# Mutating a minibinder against a bacterial HSP90-like ATPase domain protein

The target was a bacterial histidine kinase/HSP90-like ATPase domain-containing protein.

Target sequence: MIKKNENDSAPDAITRPANEASIPDLVDFVRNMAIECGYRDDTIEDLGRATEETALNIIRFACRDRQAEISITCLIHENGALYITITDTGAPFNMLLAGTFPETDDFFGPGEKPSTKIMKKAARNIEYKRNADRNMLILTVSHDPGGIRR

Starting binder sequence: QIAEVIASFEARLKPDGELDPKEIKELIKEFKEFLKENGGGVPAFSKIPKTVSPVDLATLIIIGIFALEAANR

All structures and outcomes described here were predicted by a model, and none was measured in an experiment.

## Round 1: E69Y

With E69Y, in the binder's third helix, the modelled interface deteriorated. Glu69 had formed a salt bridge with target Arg64, and the variant could not be placed reliably on the target. A neutral tyrosine cannot supply that charge pairing, which probably accounted for the loss. The starting sequence remained the working design.

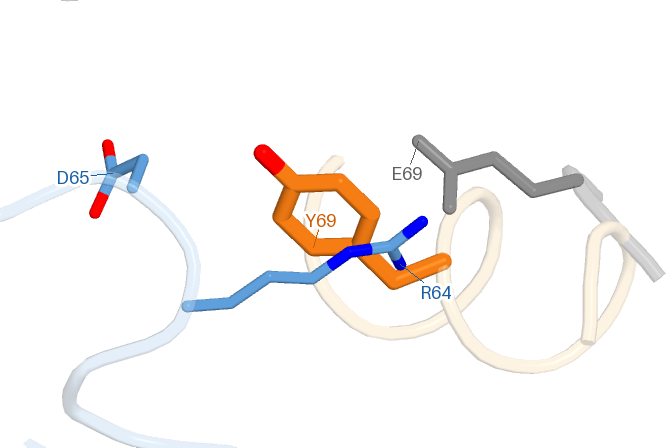
E69Y overlaid on the earlier pose near target Arg64 and Asp65, with the old side chain gray, the new one orange and target residues blue. These views use one predicted model apiece and draw its polar contacts as dashes; only those that persist from model to model count as bonds in the text.

## Round 2: A58W

A58W, also in helix 3, left computed binding about level. Tryptophan rested against target Pro92, just as alanine had. Elsewhere, binder Ile63 reached target Phe101, while binder Glu10 lost touch with Pro92. The much larger ring apparently found little extra to hold, and Ala58 stayed.

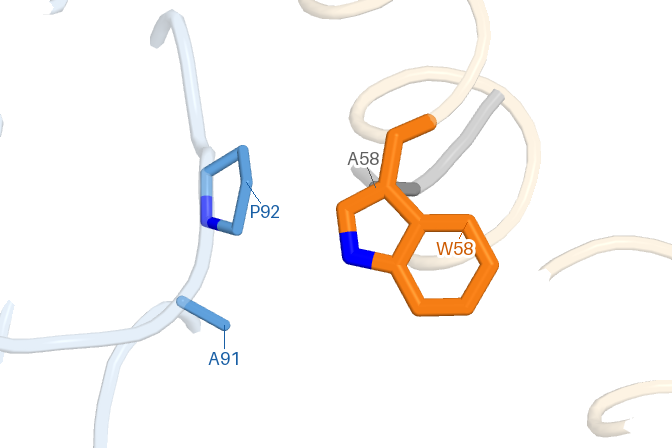
A58W beside target Ala91 and Pro92.

## Round 3: T59K

Computed binding went down with T59K in helix 3. Thr59 had nestled against target Phe93 and Leu97 while hydrogen bonding to the backbone of target Asn94. The lysine variant had no dependable binding geometry, suggesting that a long, charged side chain suited this partly hydrophobic spot poorly.

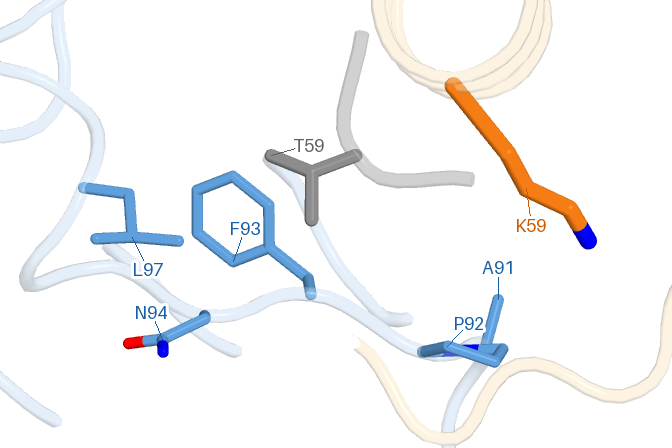
T59K among target Ala91, Pro92, Phe93, Asn94 and Leu97.

## Round 4: T59I

The modelled interface deteriorated when T59I was made at the same position, and the binder's placement became uncertain. Isoleucine keeps threonine's branched shape and could in principle suit target Phe93 and Leu97. However, it is larger and has no hydroxyl to offer the target's Asn94 backbone, and either difference could have mattered.

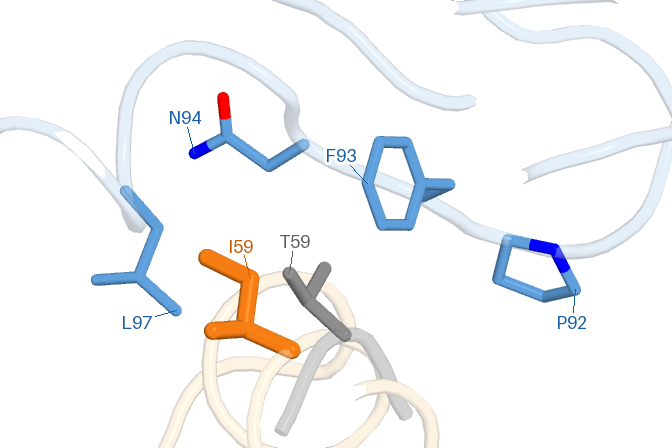
T59I superimposed on the earlier pose, with target Pro92, Phe93, Asn94 and Leu97.

## Round 5: V55F

V55F, early in helix 3, lowered computed binding. Valine had lain against Tyr128 and Arg130 on a target strand, whereas the variant gave no trustworthy arrangement of the two chains. The aromatic ring may have been hard to accommodate in this version of the binder, so Val55 was retained.

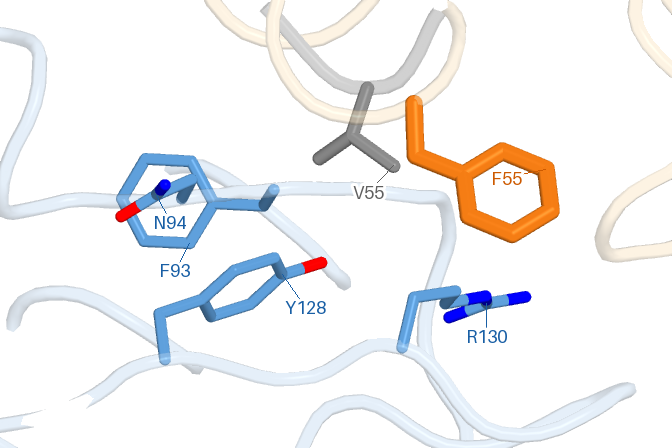
V55F near target Phe93, Asn94, Tyr128 and Arg130.

## Round 6: T59V

Under T59V the modelled interface deteriorated, leaving the bound position unresolved. Valine is nearly the same size and shape as threonine, with a methyl in place of the hydroxyl, so bulk was an unlikely cause. Taken together, the lysine, isoleucine and valine results pointed to Thr59's hydrogen bond with the target's Asn94 backbone as the feature worth keeping.

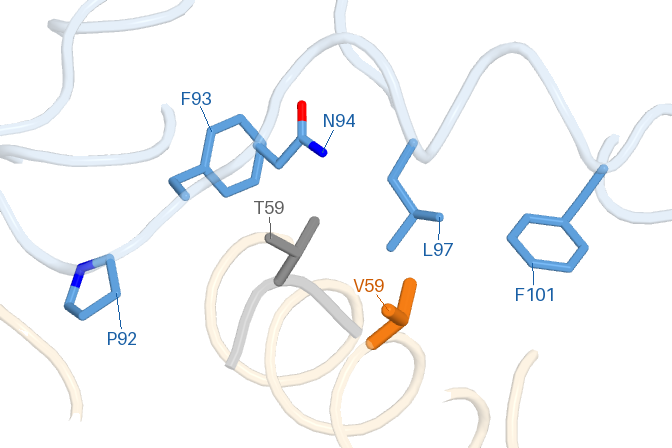
T59V laid over the earlier pose, with target Pro92, Phe93, Asn94, Leu97 and Phe101.

## Round 7: E18K

E18K reversed a charge in a binder loop, and computed binding hardly moved. Neither glutamate nor lysine made a lasting contact with the target, which fitted the indifference to charge at this position. The mutation was not carried forward.

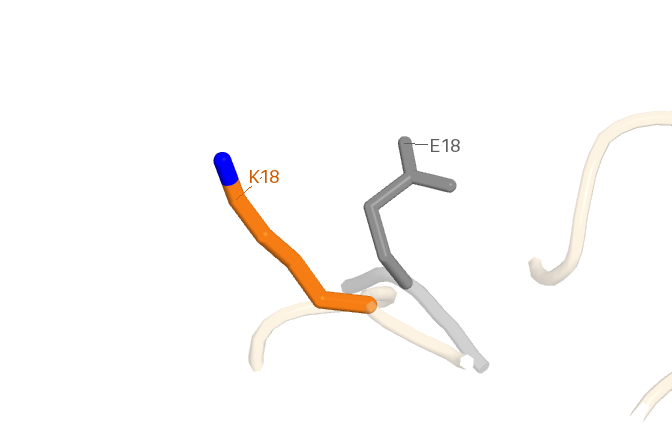
E18K, with no target residue close enough to be drawn.

## Round 8: D16M

D16M, in the same loop, sent computed binding down. Asp16 had made no consistent contact with the target, yet the methionine variant could not be positioned with confidence. The contacts did not explain this result, and the working design kept its aspartate.

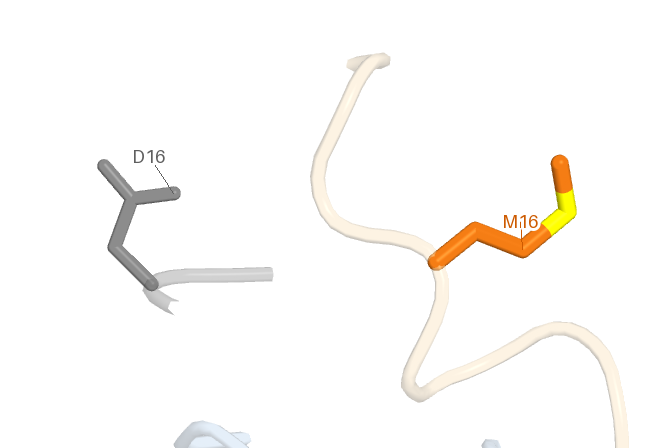
D16M overlaid on the earlier pose, with no target residue within drawing distance.

## Round 9: F9M

The modelled interface deteriorated with F9M in helix 1. Phe9 had leaned on target Pro92, and with methionine there was no well-defined complex. Aromatic faces often stack favorably against proline rings, an arrangement that a flexible methionine may have failed to reproduce. Phe9 stayed.

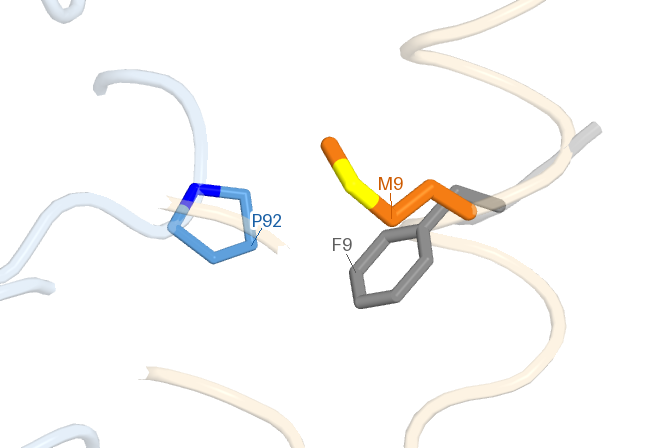
F9M next to target Pro92.

## Round 10: D20T

After the loop mutation D20T, computed binding was essentially unchanged. Neither the aspartate nor the threonine engaged the target persistently, so there was no evident interaction to lose or gain. The working design was still the starting sequence.

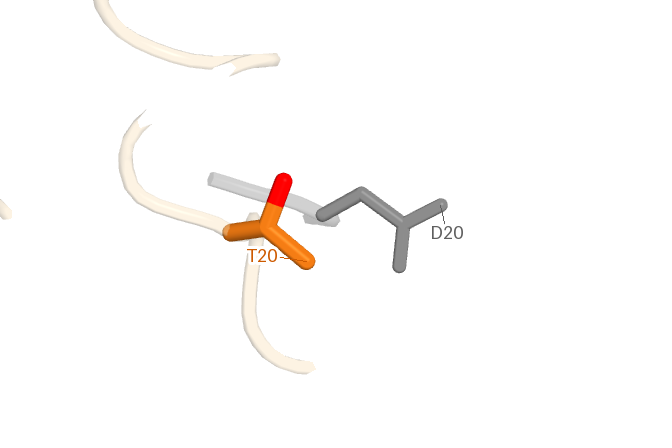
D20T with the old binder laid onto the new pose and no target residue near enough to show.

## Round 11: L60E

Computed binding fell with L60E in helix 3. Leu60 had sat against target Leu97 and Phe101, and the glutamate variant lacked a reliable bound position. Burying a carboxylate against such nonpolar side chains would strip away its water with little compensation, a likely reason for the decline.

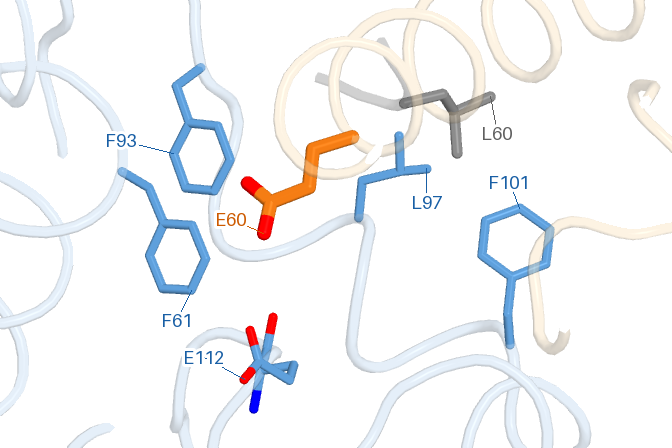
L60E superimposed on the earlier pose, among target Phe61, Phe93, Leu97, Phe101 and Glu112.

## Round 12: L60Y

With L60Y, the modelled interface improved. Tyrosine preserved leucine's contacts with target Leu97 and Phe101 and extended to target Thr100. New contacts also appeared between binder Pro43 and target Glu103, binder Phe66 and target Phe108, and binder Ala67 and target Thr104.

Unlike glutamate, tyrosine offers a broad nonpolar face with an uncharged polar tip, which plausibly let it cover more of this patch. L60Y entered the working design.

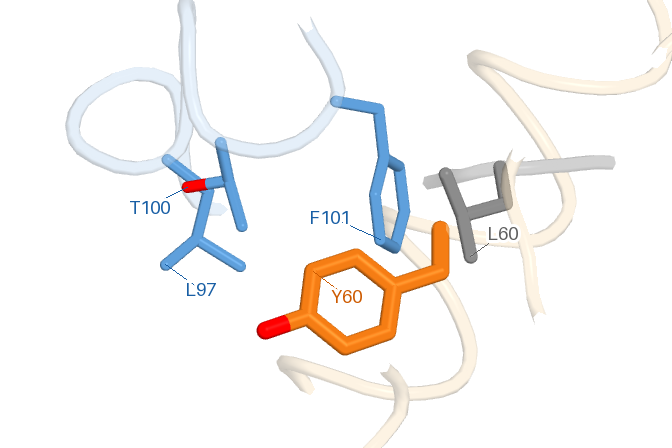
L60Y beside target Leu97, Thr100 and Phe101.

## Round 13: F45W

F45W, in a binder loop, brought computed binding down from that of the new working design. Phe45 had touched target Phe101, but tryptophan found no stable partner. Binder Asp56 lost its hydrogen bond to target Asn94, binder Pro43 left target Glu103, and binder Ala67 traded target Thr104 for Phe107. The larger ring seemed to disturb the fit well beyond its own position, and it was not kept.

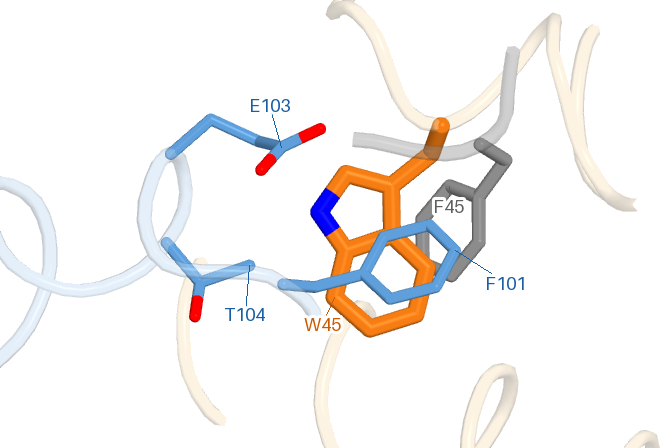
F45W near target Phe101, Glu103 and Thr104.

## Round 14: I63K

The modelled interface deteriorated sharply with I63K in helix 3. Ile63 had pressed against target Phe93, and no credible placement emerged for the lysine variant. The size of the loss suggested that this aromatic part of the target needed a hydrophobic partner and tolerated a buried charge very badly.

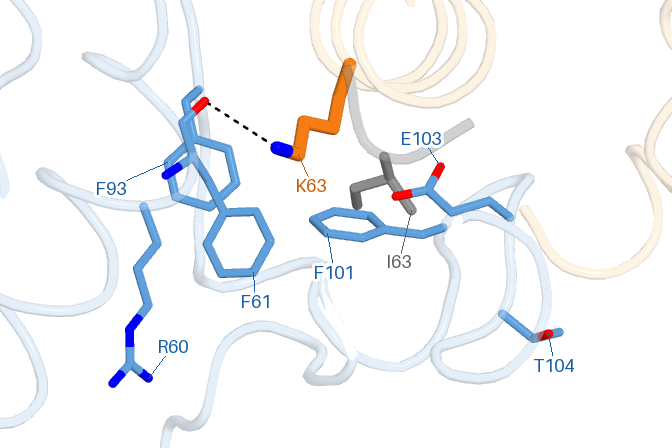
I63K among target Arg60, Phe61, Phe93, Phe101, Glu103 and Thr104.

## Round 15: V55F

V55F, now made in the design carrying Tyr60, left computed binding about the same. Phenylalanine kept valine's contacts with target Pro92 and Arg130 but gave up target Tyr128. Meanwhile, binder Ala3 met target Asp65, and binder Glu10 met target Ala91.

The same mutation had been harmful in round 5, so its effect appeared to depend on the rest of the binder. It helped in neither setting, and Val55 stayed.

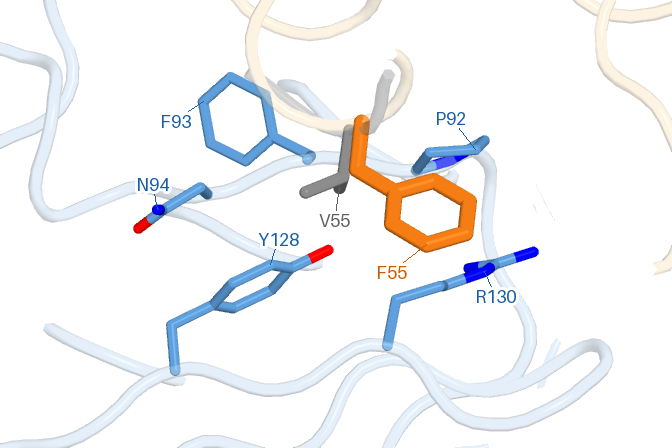
V55F with target Pro92, Phe93, Asn94, Tyr128 and Arg130.

## Round 16: R73A

Computed binding dropped when R73A shortened the binder's C-terminal side chain. In the working design, Arg73 had formed a salt bridge with target Glu112. Alanine made no sustained contact, and binder Ala67 also parted from target Thr104. Loss of the charge pair was the simplest explanation, and the arginine was retained.

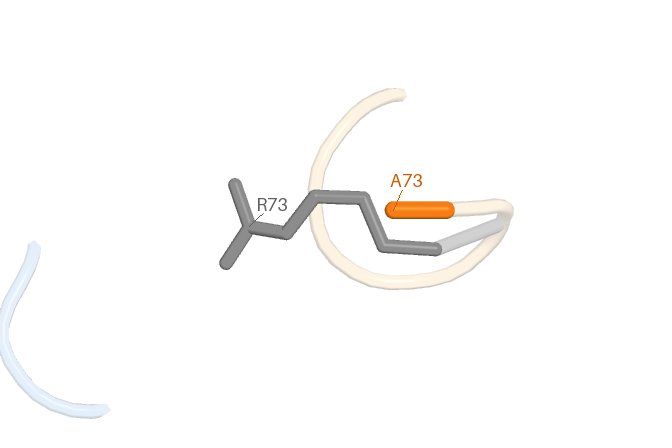
R73A with the old binder laid onto the new pose and no target residue close enough to appear.

## Round 17: D56A

D56A, in helix 3, drove computed binding steeply down. Asp56 had hydrogen bonded to target Asn94 and lain alongside target Leu97, whereas the alanine variant could not be docked with any certainty. A methyl side chain cannot make that bond and covers less surface, so the aspartate probably served as an important anchor.

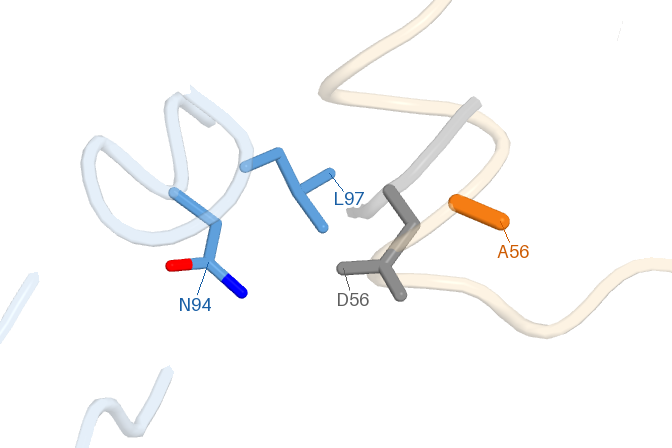
D56A overlaid on the earlier pose, beside target Asn94 and Leu97.

## Round 18: I62R

I62R, in helix 3, improved the modelled interface greatly. Ile62 had made nonpolar contacts with target Phe61 and Phe93. Arginine instead hydrogen bonded to the Phe61 backbone, formed a salt bridge with target Asp65 and rested against target Ala91, although it also came near the like charge of target Arg66.

The binder shifted on the target as well. Its Phe45 gained contacts with target Phe107 and Phe108, and its Tyr60 formed a hydrogen bond to target Thr100. In exchange, binder Val42, Pro43 and Phe66 lost their respective contacts with target Phe107, Glu103 and Phe108.

Arginine's long stem and charged, hydrogen-donating tip can engage polar groups that isoleucine cannot. Those interactions and the new seating presumably outweighed the lost contacts and any repulsion. I62R joined L60Y in the working design.

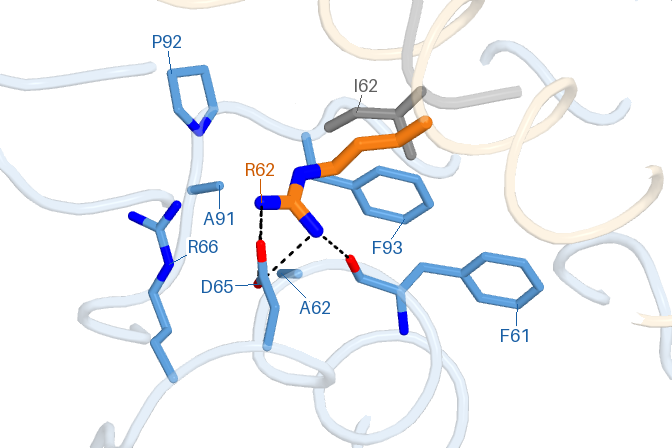
I62R among target Phe61, Ala62, Asp65, Arg66, Ala91, Pro92 and Phe93.

## Round 19: I6R

Computed binding held roughly steady with I6R in helix 1. Ile6 had only grazed target Asp65, and arginine formed a salt bridge with it. However, binder Glu10 lost its salt bridge to target Arg66 and ended up near the negative Asp65, while binder Arg62 lost contact with target Ala91. The gains and losses seemed to cancel, and I6R was not adopted.

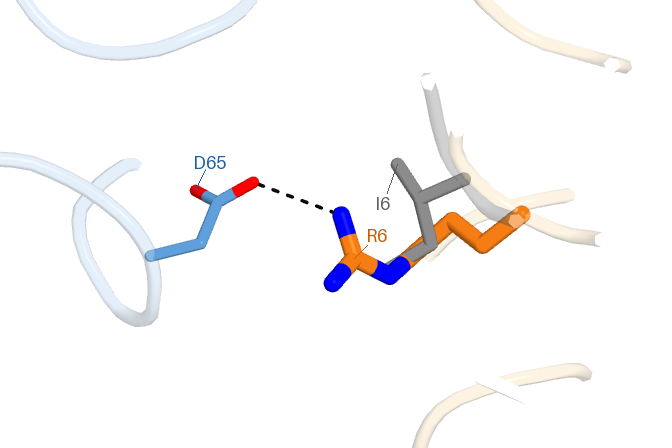
I6R next to target Asp65.

## The final design: L60Y+I62R

The best design overall carried L60Y+I62R. Its computed binding was far above that of the starting binder, and its interface was predicted with confidence.

Final binder sequence: QIAEVIASFEARLKPDGELDPKEIKELIKEFKEFLKENGGGVPAFSKIPKTVSPVDLATYIRIGIFALEAANR

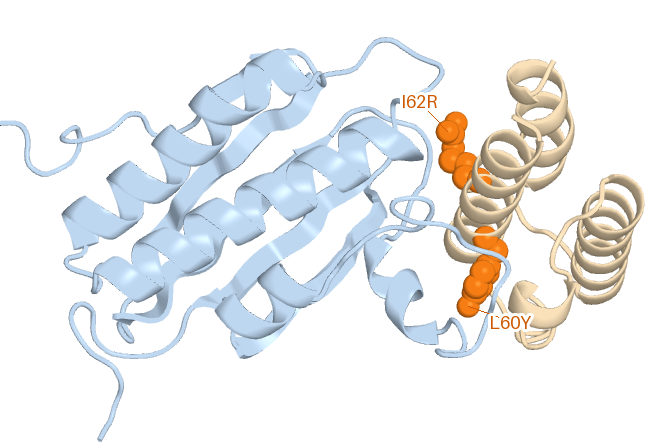
The whole final complex, with the target pale blue, the binder pale orange and the side chains changed by L60Y+I62R as orange spheres.

## What this target wants from a binder

The predictions favored an interface carried mainly by helix 3, with specific polar side chains set among hydrophobic ones. Binder Asp56 and Thr59 both hydrogen bonded to target Asn94, and every replacement tried at either position lowered computed binding. At binder position 62, an arginine reaching target Asp65 and the Phe61 backbone was strongly preferred to isoleucine. Charge pairing also appeared useful between binder Glu69 and target Arg64. Binder Arg73 mattered when tested, although its salt bridge was not among the final contacts.

Against the target's nonpolar surface of Phe93, Leu97, Phe101, Phe107 and Phe108, the predictions favored a hydrophobic isoleucine at binder position 63 and a tyrosine at 60, whose hydroxyl could also reach target Thr100. Phenylalanine was preferred to tryptophan at binder position 45 and, in the starting design, to methionine at 9.

The predictions argued against placing a charge at binder position 60 or 63, removing the polar groups at 56, 59 or 69, and, for unclear reasons, putting methionine at 16. Extra bulk at 55 or 58 brought no computed benefit, and neither did a new salt bridge that came at the expense of an existing one.